A valine on an exposed β-strand sits at the heart of this site, offering a binder both a hydrophobic side chain and a backbone to pair with. The target is the pyrroloquinoline quinone biosynthesis peptide chaperone PqqD from Pseudonocardia, and the binder is an antibody Fv. All structures and binding changes here are computational predictions, not experimental observations.

Target sequence: MREISGDARPRLGPHVRMRPDRATGGYVLLGPETVVVLNQTGHAVLRLCDGERTVDQIVTSLVAGFDGAEEQTIRGQVHDYLARLADRNLVAL

Starting Fv: VH: EVTLKESGPALVKPTQTLTLTCTFSGFSLDEEGVILGWIRQPPGKALEWLANIWSNDLKFYNPSLKNRLTISKDTSKNQVVLTMTNMDPVDTATYYCARNEPGYIAVWGQGTMVTVSS VL: DIQMTQSPSSLSASVGDRVTITCLASEDIDNNLAWYQQKPGKAPKLLIYAASSLHSGVPSRFSGSGSGTDYTLTISSLQPEDFATYYCQQYYILPWTFGGGTKVEIK

The predicted pose of the binder on its target:
């Protein structure tokens, strides 16, 4: 699994964008030759990936936004989600 | 009621190009969020996704076949067309038109059997 | 590409039995998992999407569970009309991929 620094400033990869899916009320991530279907966690993480926020700041924002959220659990989810998408060049770290 | 119906040749010779048409009703491809596609199933085998076309004309292809496939739409005729070049006997399958949401298939056509044989 | 492995490849059961079919993804698919039923000579039909959401019109004896890489389709009380082949499908990332199928035979 790829290591991700808390100081990294993730952003969507080149020519990658997030689009709402009206049929399900969810979101998809669109790349030049691929589509990723986002769940609620994926959408929450990626909406904060603006190239300006650090991973630490993203984790803090998500912990503040969810009642009863534990920081280490949220941090693990953020790390896992970003690592998988970075391995596919859909997120730049 | 949403319906999808495939049409095209039942028999194709090796090296020929297959053209399949899906005629649909109950919706317009111009409607936001509409995604159509094609899946095939060789006799007695698993399903294989081929291509999708989105209402905004985005197109996606199975990478294992991408140089052989072209998907297009004709909104005025309520049709989506799949073209597959250089057919081979291993391409013998039932071909299904599908409506995706976005990745799972909510509506399937009845399928059309295509045999590739000399 | 995400590989989907179904087990068992076939099974036989009696009417009224509880049947479970498993589907393993080669990587986490975030509950982007659908189940289809296909009867001989027919197109597949959607049973379950999002791992556990029952599609409209599907009998309540069908249920889905699981997360991450491990998913299960359960038929709580097998009926004669449930004779079919069942397929899982991941729809997390292109290309969309299917399991090899599980043929369910009624004793």

Numbering runs sequentially along each chain, not by an antibody scheme. That valine, target Val35, is surrounded by heavy Trp54 and Phe60 and light Leu94 and Trp96. Light Leu94 and Tyr92 form backbone hydrogen bonds with target Val35 and Val37, respectively. Around the rim, salt bridges join heavy Glu32 to target Arg22, heavy Lys66 to target Glu33, light Glu27 to target Arg88, and light Asp30 to target Arg84. Each step mutates the working design, the best so far, and is judged against it.

Step 1, heavy p.Glu101Arg / light p.Tyr92Trp, comes out ahead in the prediction. Light Trp92 keeps the tyrosine's contact with target Val36 and its backbone bond to Val37, and also reaches Arg84 and Arg88, plausibly because a broad indole lies well against arginine side chains. Heavy Arg101 rests on target Thr24, which the glutamate only grazed. Either mutation could be responsible, and both enter the working design.

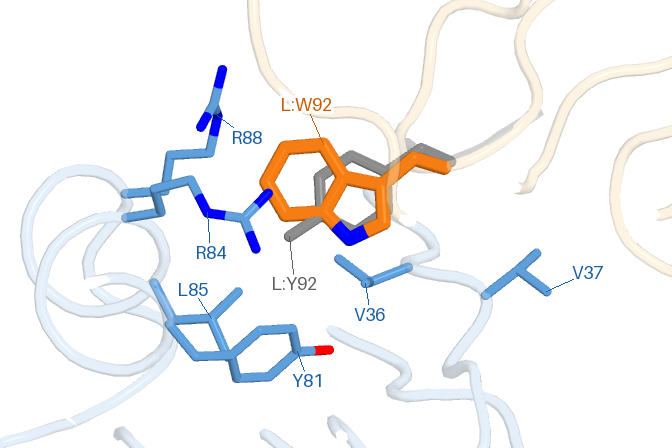
Light p.Tyr92Trp, with the old side chain gray, the new one orange, and target residues including Val36, Arg84 and Arg88 blue. Dashes in these pictures mark polar contacts in a single prediction; a bond that most other predictions lack is treated as absent in the text.

Step 2, light p.Tyr91Arg / p.Trp92Lys, underperforms badly in silico. The aromatics that covered target Val36, Val37, Arg84 and Arg88 become cations. No reliable pose emerges, so it is only an inference that positive charge suits this valine and arginine surface poorly.

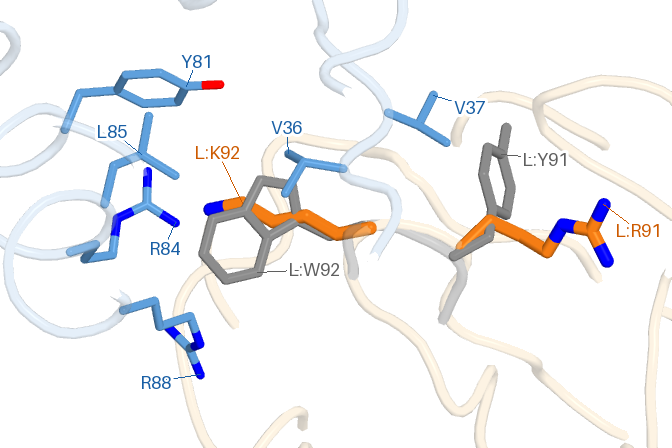
Light p.Tyr91Arg / p.Trp92Lys, laid onto the earlier pose beside target Val36, Val37, Arg84 and Arg88.

Step 3, heavy p.Phe60Asn / light p.Glu27Asn / light p.Tyr91Trp, falls far behind in the prediction. It removes the ring lying along target Glu33 to Val35 and the charge paired with Arg88, while adding bulk beside Val37. Any of these could hurt, but the complex is too uncertain to show new contacts.

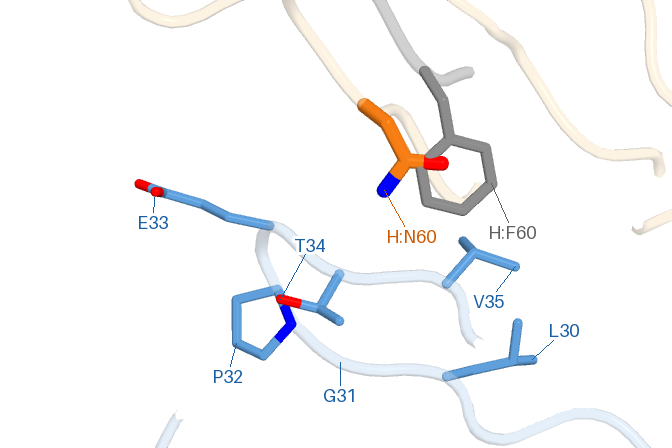
Heavy p.Phe60Asn beside target Glu33, Thr34 and Val35.

With heavy p.Phe60Ile / light p.Asp30Phe / light p.Asn32Pro, step 4 underperforms by a wide margin in silico. Light Phe30 touches target Asp80, Tyr81 and Arg84 but gives up the salt bridge, and light Pro32 cannot donate asparagine's hydrogen bond to the target Val37 backbone. Heavy Ile60 retains only target Val35, while heavy Trp54 loses target Leu30 and Val35. New interactions, including a salt bridge from light Glu27 to target Arg84, apparently fail to compensate.

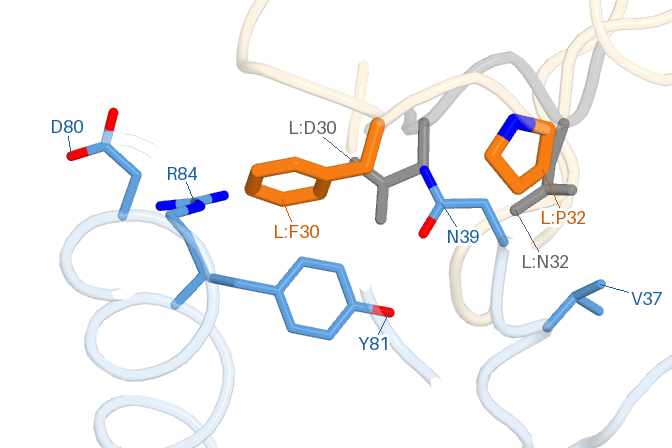
Light p.Asp30Phe / p.Asn32Pro with target Val37, Asn39, Asp80, Tyr81 and Arg84.

The prediction puts step 5, heavy p.Glu32Thr / light p.Glu27Ile / light p.Ile93Val, far behind. Light Val93 meets target Val36 and Arg88 just as isoleucine did. However, the salt bridges to target Arg22 and Arg88 vanish, the pose moves, and light Trp92 comes off target Arg88. Losing the two acids seems the likelier cause.

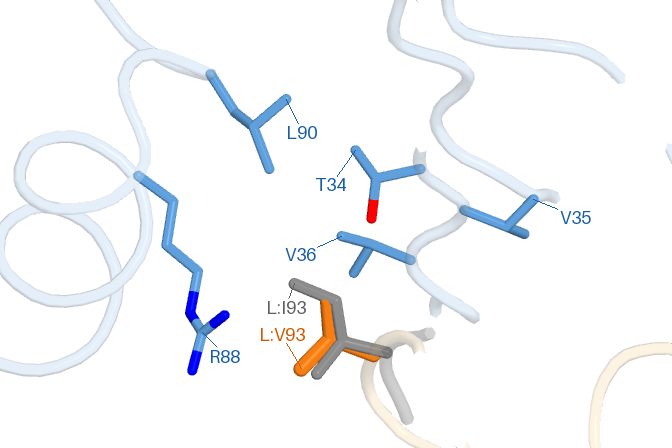
Light p.Ile93Val near target Thr34, Val36 and Arg88.

Step 6, heavy p.Trp54Tyr / light p.Trp92Phe / light p.Trp96Ile, greatly underperforms in silico. Heavy Tyr54 only skims target Leu30 and Val35, and light Ile96 has no lasting contact. Light Phe92 holds the target strand but misses Arg84 and Arg88. The smaller side chains appear unable to span the gaps that the tryptophans fill.

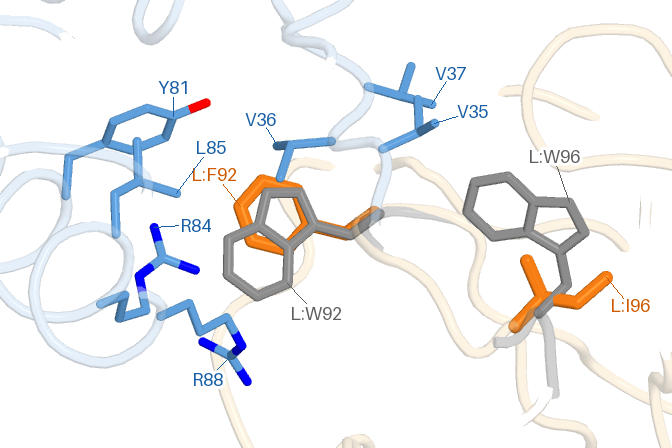
Light p.Trp92Phe / p.Trp96Ile with target Val35, Val36, Arg84 and Arg88.

In step 7, heavy p.Arg101Gln / light p.Trp92Phe / light p.Trp96Arg comes out far behind in the prediction. Light Phe92 again loses the target arginines, and heavy Gln101 hardly reaches target Thr24. Light Arg96 merely brushes target Val35 and Val37, and a flexible cation is probably a poor substitute for a ring against these valines.

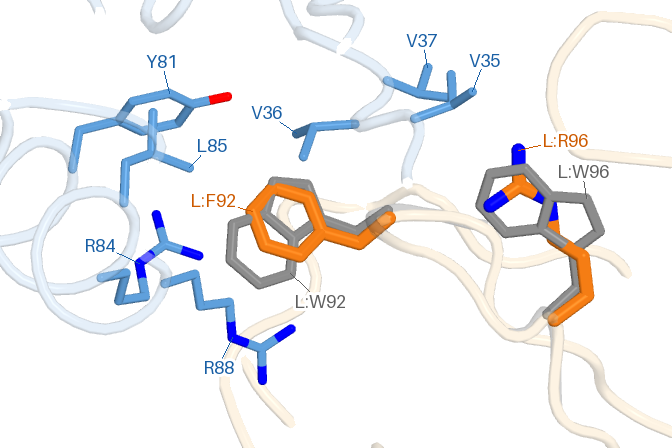
Light p.Trp92Phe / p.Trp96Arg with target Val35, Val37, Arg84 and Arg88.

Step 8, heavy p.Phe60Arg / light p.Tyr91His, underperforms sharply in silico. The original rings lay against target Glu33 to Val35 and against Val37. More polar replacements may cover that strand less well, though without a trustworthy pose the contacts cannot confirm it.

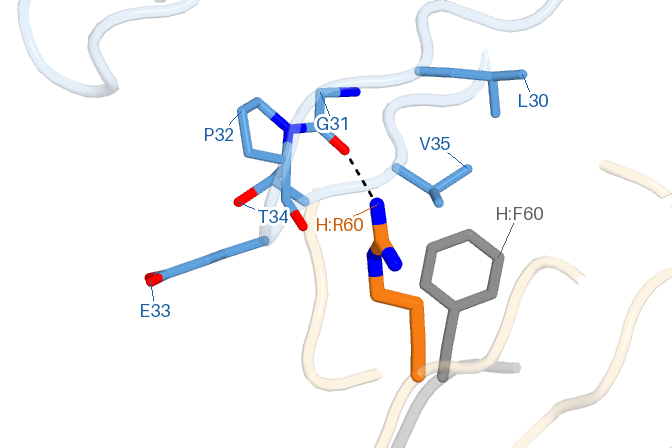
Heavy p.Phe60Arg beside the target stretch from Leu30 to Val35.

Step 9, heavy p.Phe60His / p.Pro102Tyr / p.Tyr104Thr, lands far behind in the prediction. It alters the ring over target Val35, the proline against Asp21 and Val28, and a marginal contact with Thr24. The Fv cannot be placed with confidence, leaving the cause unresolved.

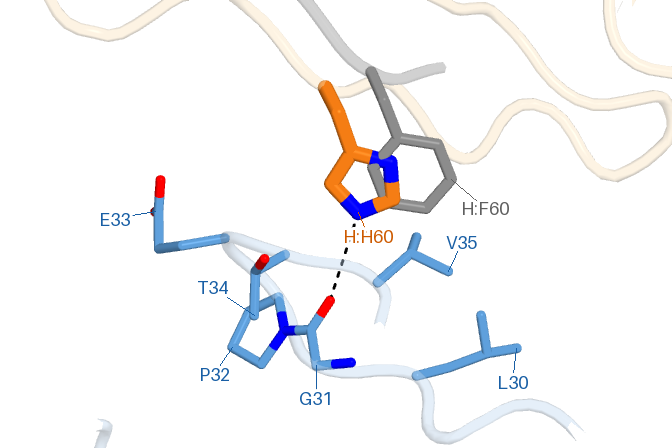
Heavy p.Phe60His near target Glu33, Thr34 and Val35.

Step 10, heavy p.Pro102Thr / light p.Glu27Asp / light p.Asp28Tyr, outperforms the working design in silico. Heavy Thr102 gives up proline's contact with target Val28 but hydrogen-bonds to Asp21, a natural partner for a hydroxyl. Light Asp27 preserves the salt bridge to target Arg88. Light Tyr28 keeps the packing and backbone hydrogen bond with target Arg84, and may help by removing an acid near target Asp80. Some packing is lost, including light Tyr91 on target Val37 and heavy Arg101 on target Thr24. All three mutations carry forward, with no way to divide the credit.

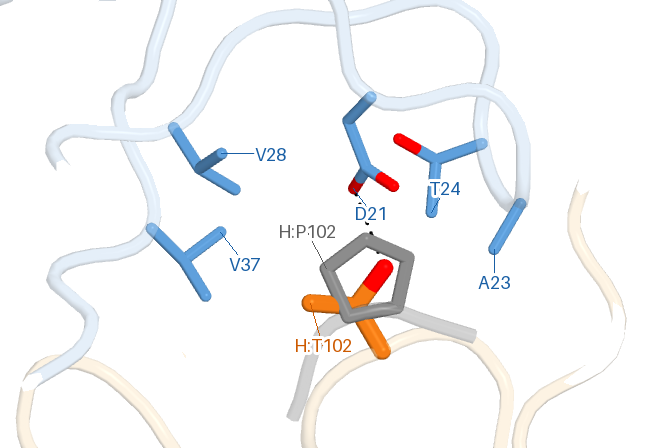
Heavy p.Pro102Thr among target Asp21, Thr24 and Val28.

In step 11, heavy p.Leu58Tyr / light p.Asn31Ser / light p.Leu94Thr comes out ahead in the prediction. Heavy Tyr58 settles on target Leu30, which leucine scarcely reached, and hydrogen-bonds to Arg17. Light Thr94 keeps the backbone pairing with target Val35 and adds a side-chain hydrogen bond to that backbone, while light Ile93 takes over the contact with target Thr34. Light position 31 makes no steady contact before or after. The new hydroxyl bonds plausibly explain the gain, and the whole set joins the working design.

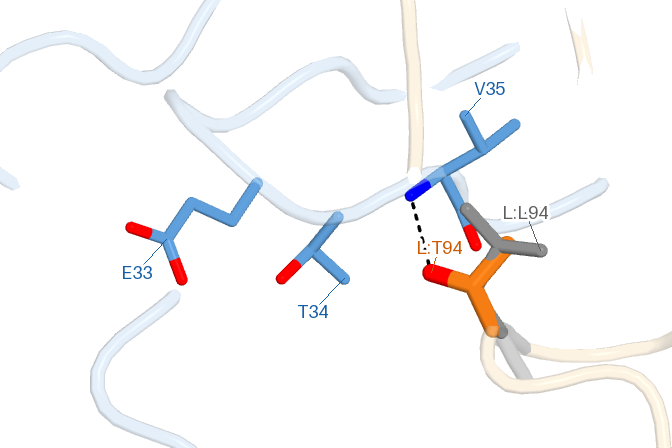
Light p.Leu94Thr against target Glu33, Thr34 and Val35.

Step 12, heavy p.Gly33Asn / p.Trp54Ser / p.Phe60Leu, underperforms in silico. Heavy Asn33 gains packing with target Arg22 and Ala23, but heavy Ser54 cannot reach target Leu30 or Val35, and heavy Leu60 loses target Thr34. Heavy Tyr58 switches its hydrogen bond from target Arg17 to the Gly31 backbone. Thinner aromatic cover probably outweighs the additions.

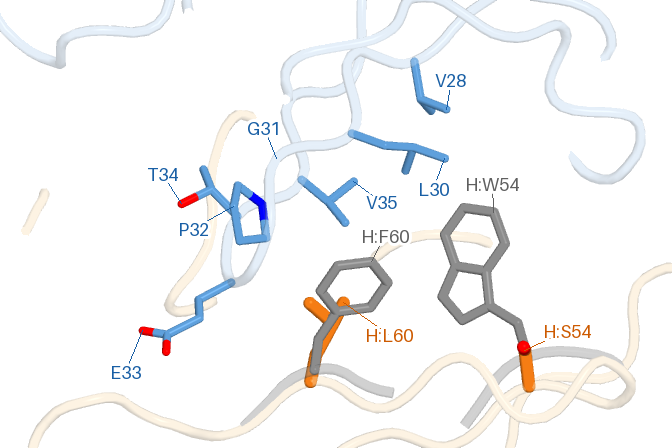
Heavy p.Trp54Ser / p.Phe60Leu with target Leu30, Glu33, Thr34 and Val35.

Step 13, heavy p.Tyr58Leu / light p.Asp27Glu / light p.Trp92Tyr, comes out behind in the prediction. All three restore starting residues. Light Glu27 still pairs with target Arg88, so suspicion falls on the others: heavy Leu58 cannot hydrogen-bond to target Arg17, and light Tyr92 loses the target helix at Arg84, Leu85 and Arg88.

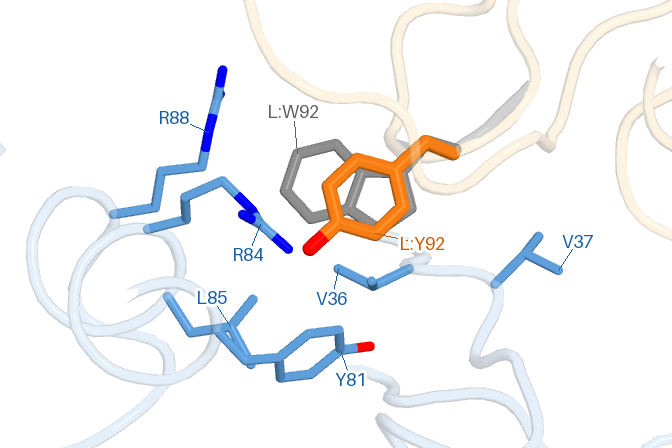
Light p.Trp92Tyr beside target Val36, Arg84, Leu85 and Arg88.

With heavy p.Trp54Tyr / light p.Tyr28Asp / light p.His55Glu, step 14 underperforms in silico. Light Asp28 still holds target Arg84 but sits near Asp80, where like charges may repel. Heavy Tyr54 loses target Leu30 and only grazes Val35. Light position 55 has no steady contact either way, so the contacts say nothing about its role.

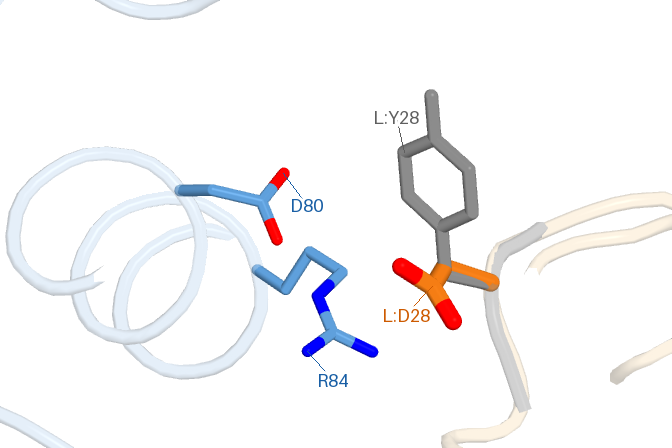
Light p.Tyr28Asp next to target Asp80 and Arg84.

Step 15, heavy p.Tyr58Leu / light p.Trp92Phe / light p.Thr94Gly, drops far behind in the prediction. Heavy Leu58 keeps target Leu30 but loses the Arg17 bond, and light Phe92 trades target Arg84, Leu85 and Arg88 for Tyr81. Light Gly94 has no side chain to set against target Val35. The backbone bonds to the strand survive, which suggests that they need side-chain support.

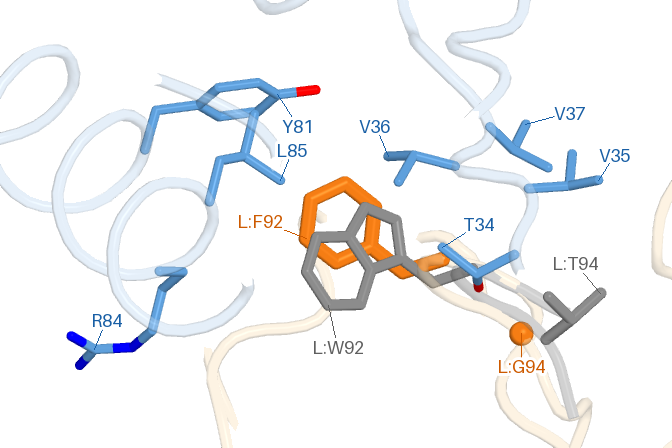
Light p.Trp92Phe / p.Thr94Gly with target Thr34 to Val37, Tyr81 and Arg84.

The best design overall is the one from step 11, which comes out far ahead of the start in the prediction and has a confidently modelled interface. It carries heavy p.Leu58Tyr / p.Glu101Arg / p.Pro102Thr and light p.Glu27Asp / p.Asp28Tyr / p.Asn31Ser / p.Tyr92Trp / p.Leu94Thr.

Final Fv: VH: EVTLKESGPALVKPTQTLTLTCTFSGFSLDEEGVILGWIRQPPGKALEWLANIWSNDYKFYNPSLKNRLTISKDTSKNQVVLTMTNMDPVDTATYYCARNRTGYIAVWGQGTMVTVSS VL: DIQMTQSPSSLSASVGDRVTITCLASDYIDSNLAWYQQKPGKAPKLLIYAASSLHSGVPSRFSGSGSGTDYTLTISSLQPEDFATYYCQQYWITPWTFGGGTKVEIK

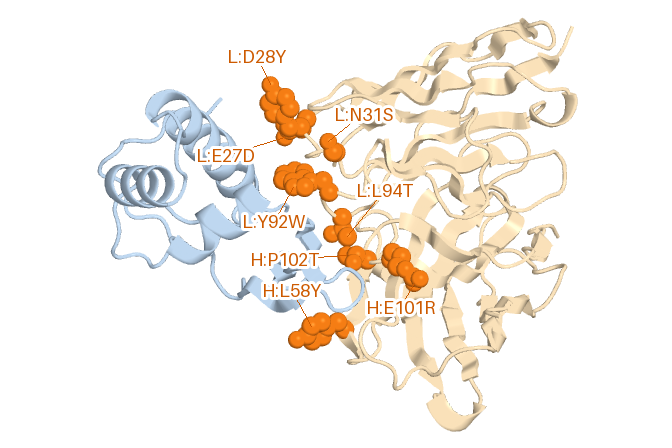
The whole final complex, with the target pale blue, the binder pale orange, and side chains that differ from the start as orange spheres.

Because the mutations come in groups, preferences at single positions remain inferences. The predictions favor backbone pairing with target Val35 and Val37, surrounded by large aromatics: tryptophan at heavy 54 and light 96, phenylalanine at heavy 60, and tryptophan at light 92 to bridge strand and helix. They favor hydroxyls where a partner is in reach, with heavy Tyr58 at target Arg17, heavy Thr102 at target Asp21, and light Thr94 at the target Val35 backbone. At the rim, they favor acids at heavy 32, light 27 and light 30 facing the target arginines. Changes to avoid, on the same evidence, are shrinking the central aromatics, putting cations against the valine-rich strand, stripping the rim of its salt bridges, and placing an acid at light 28 beside target Asp80.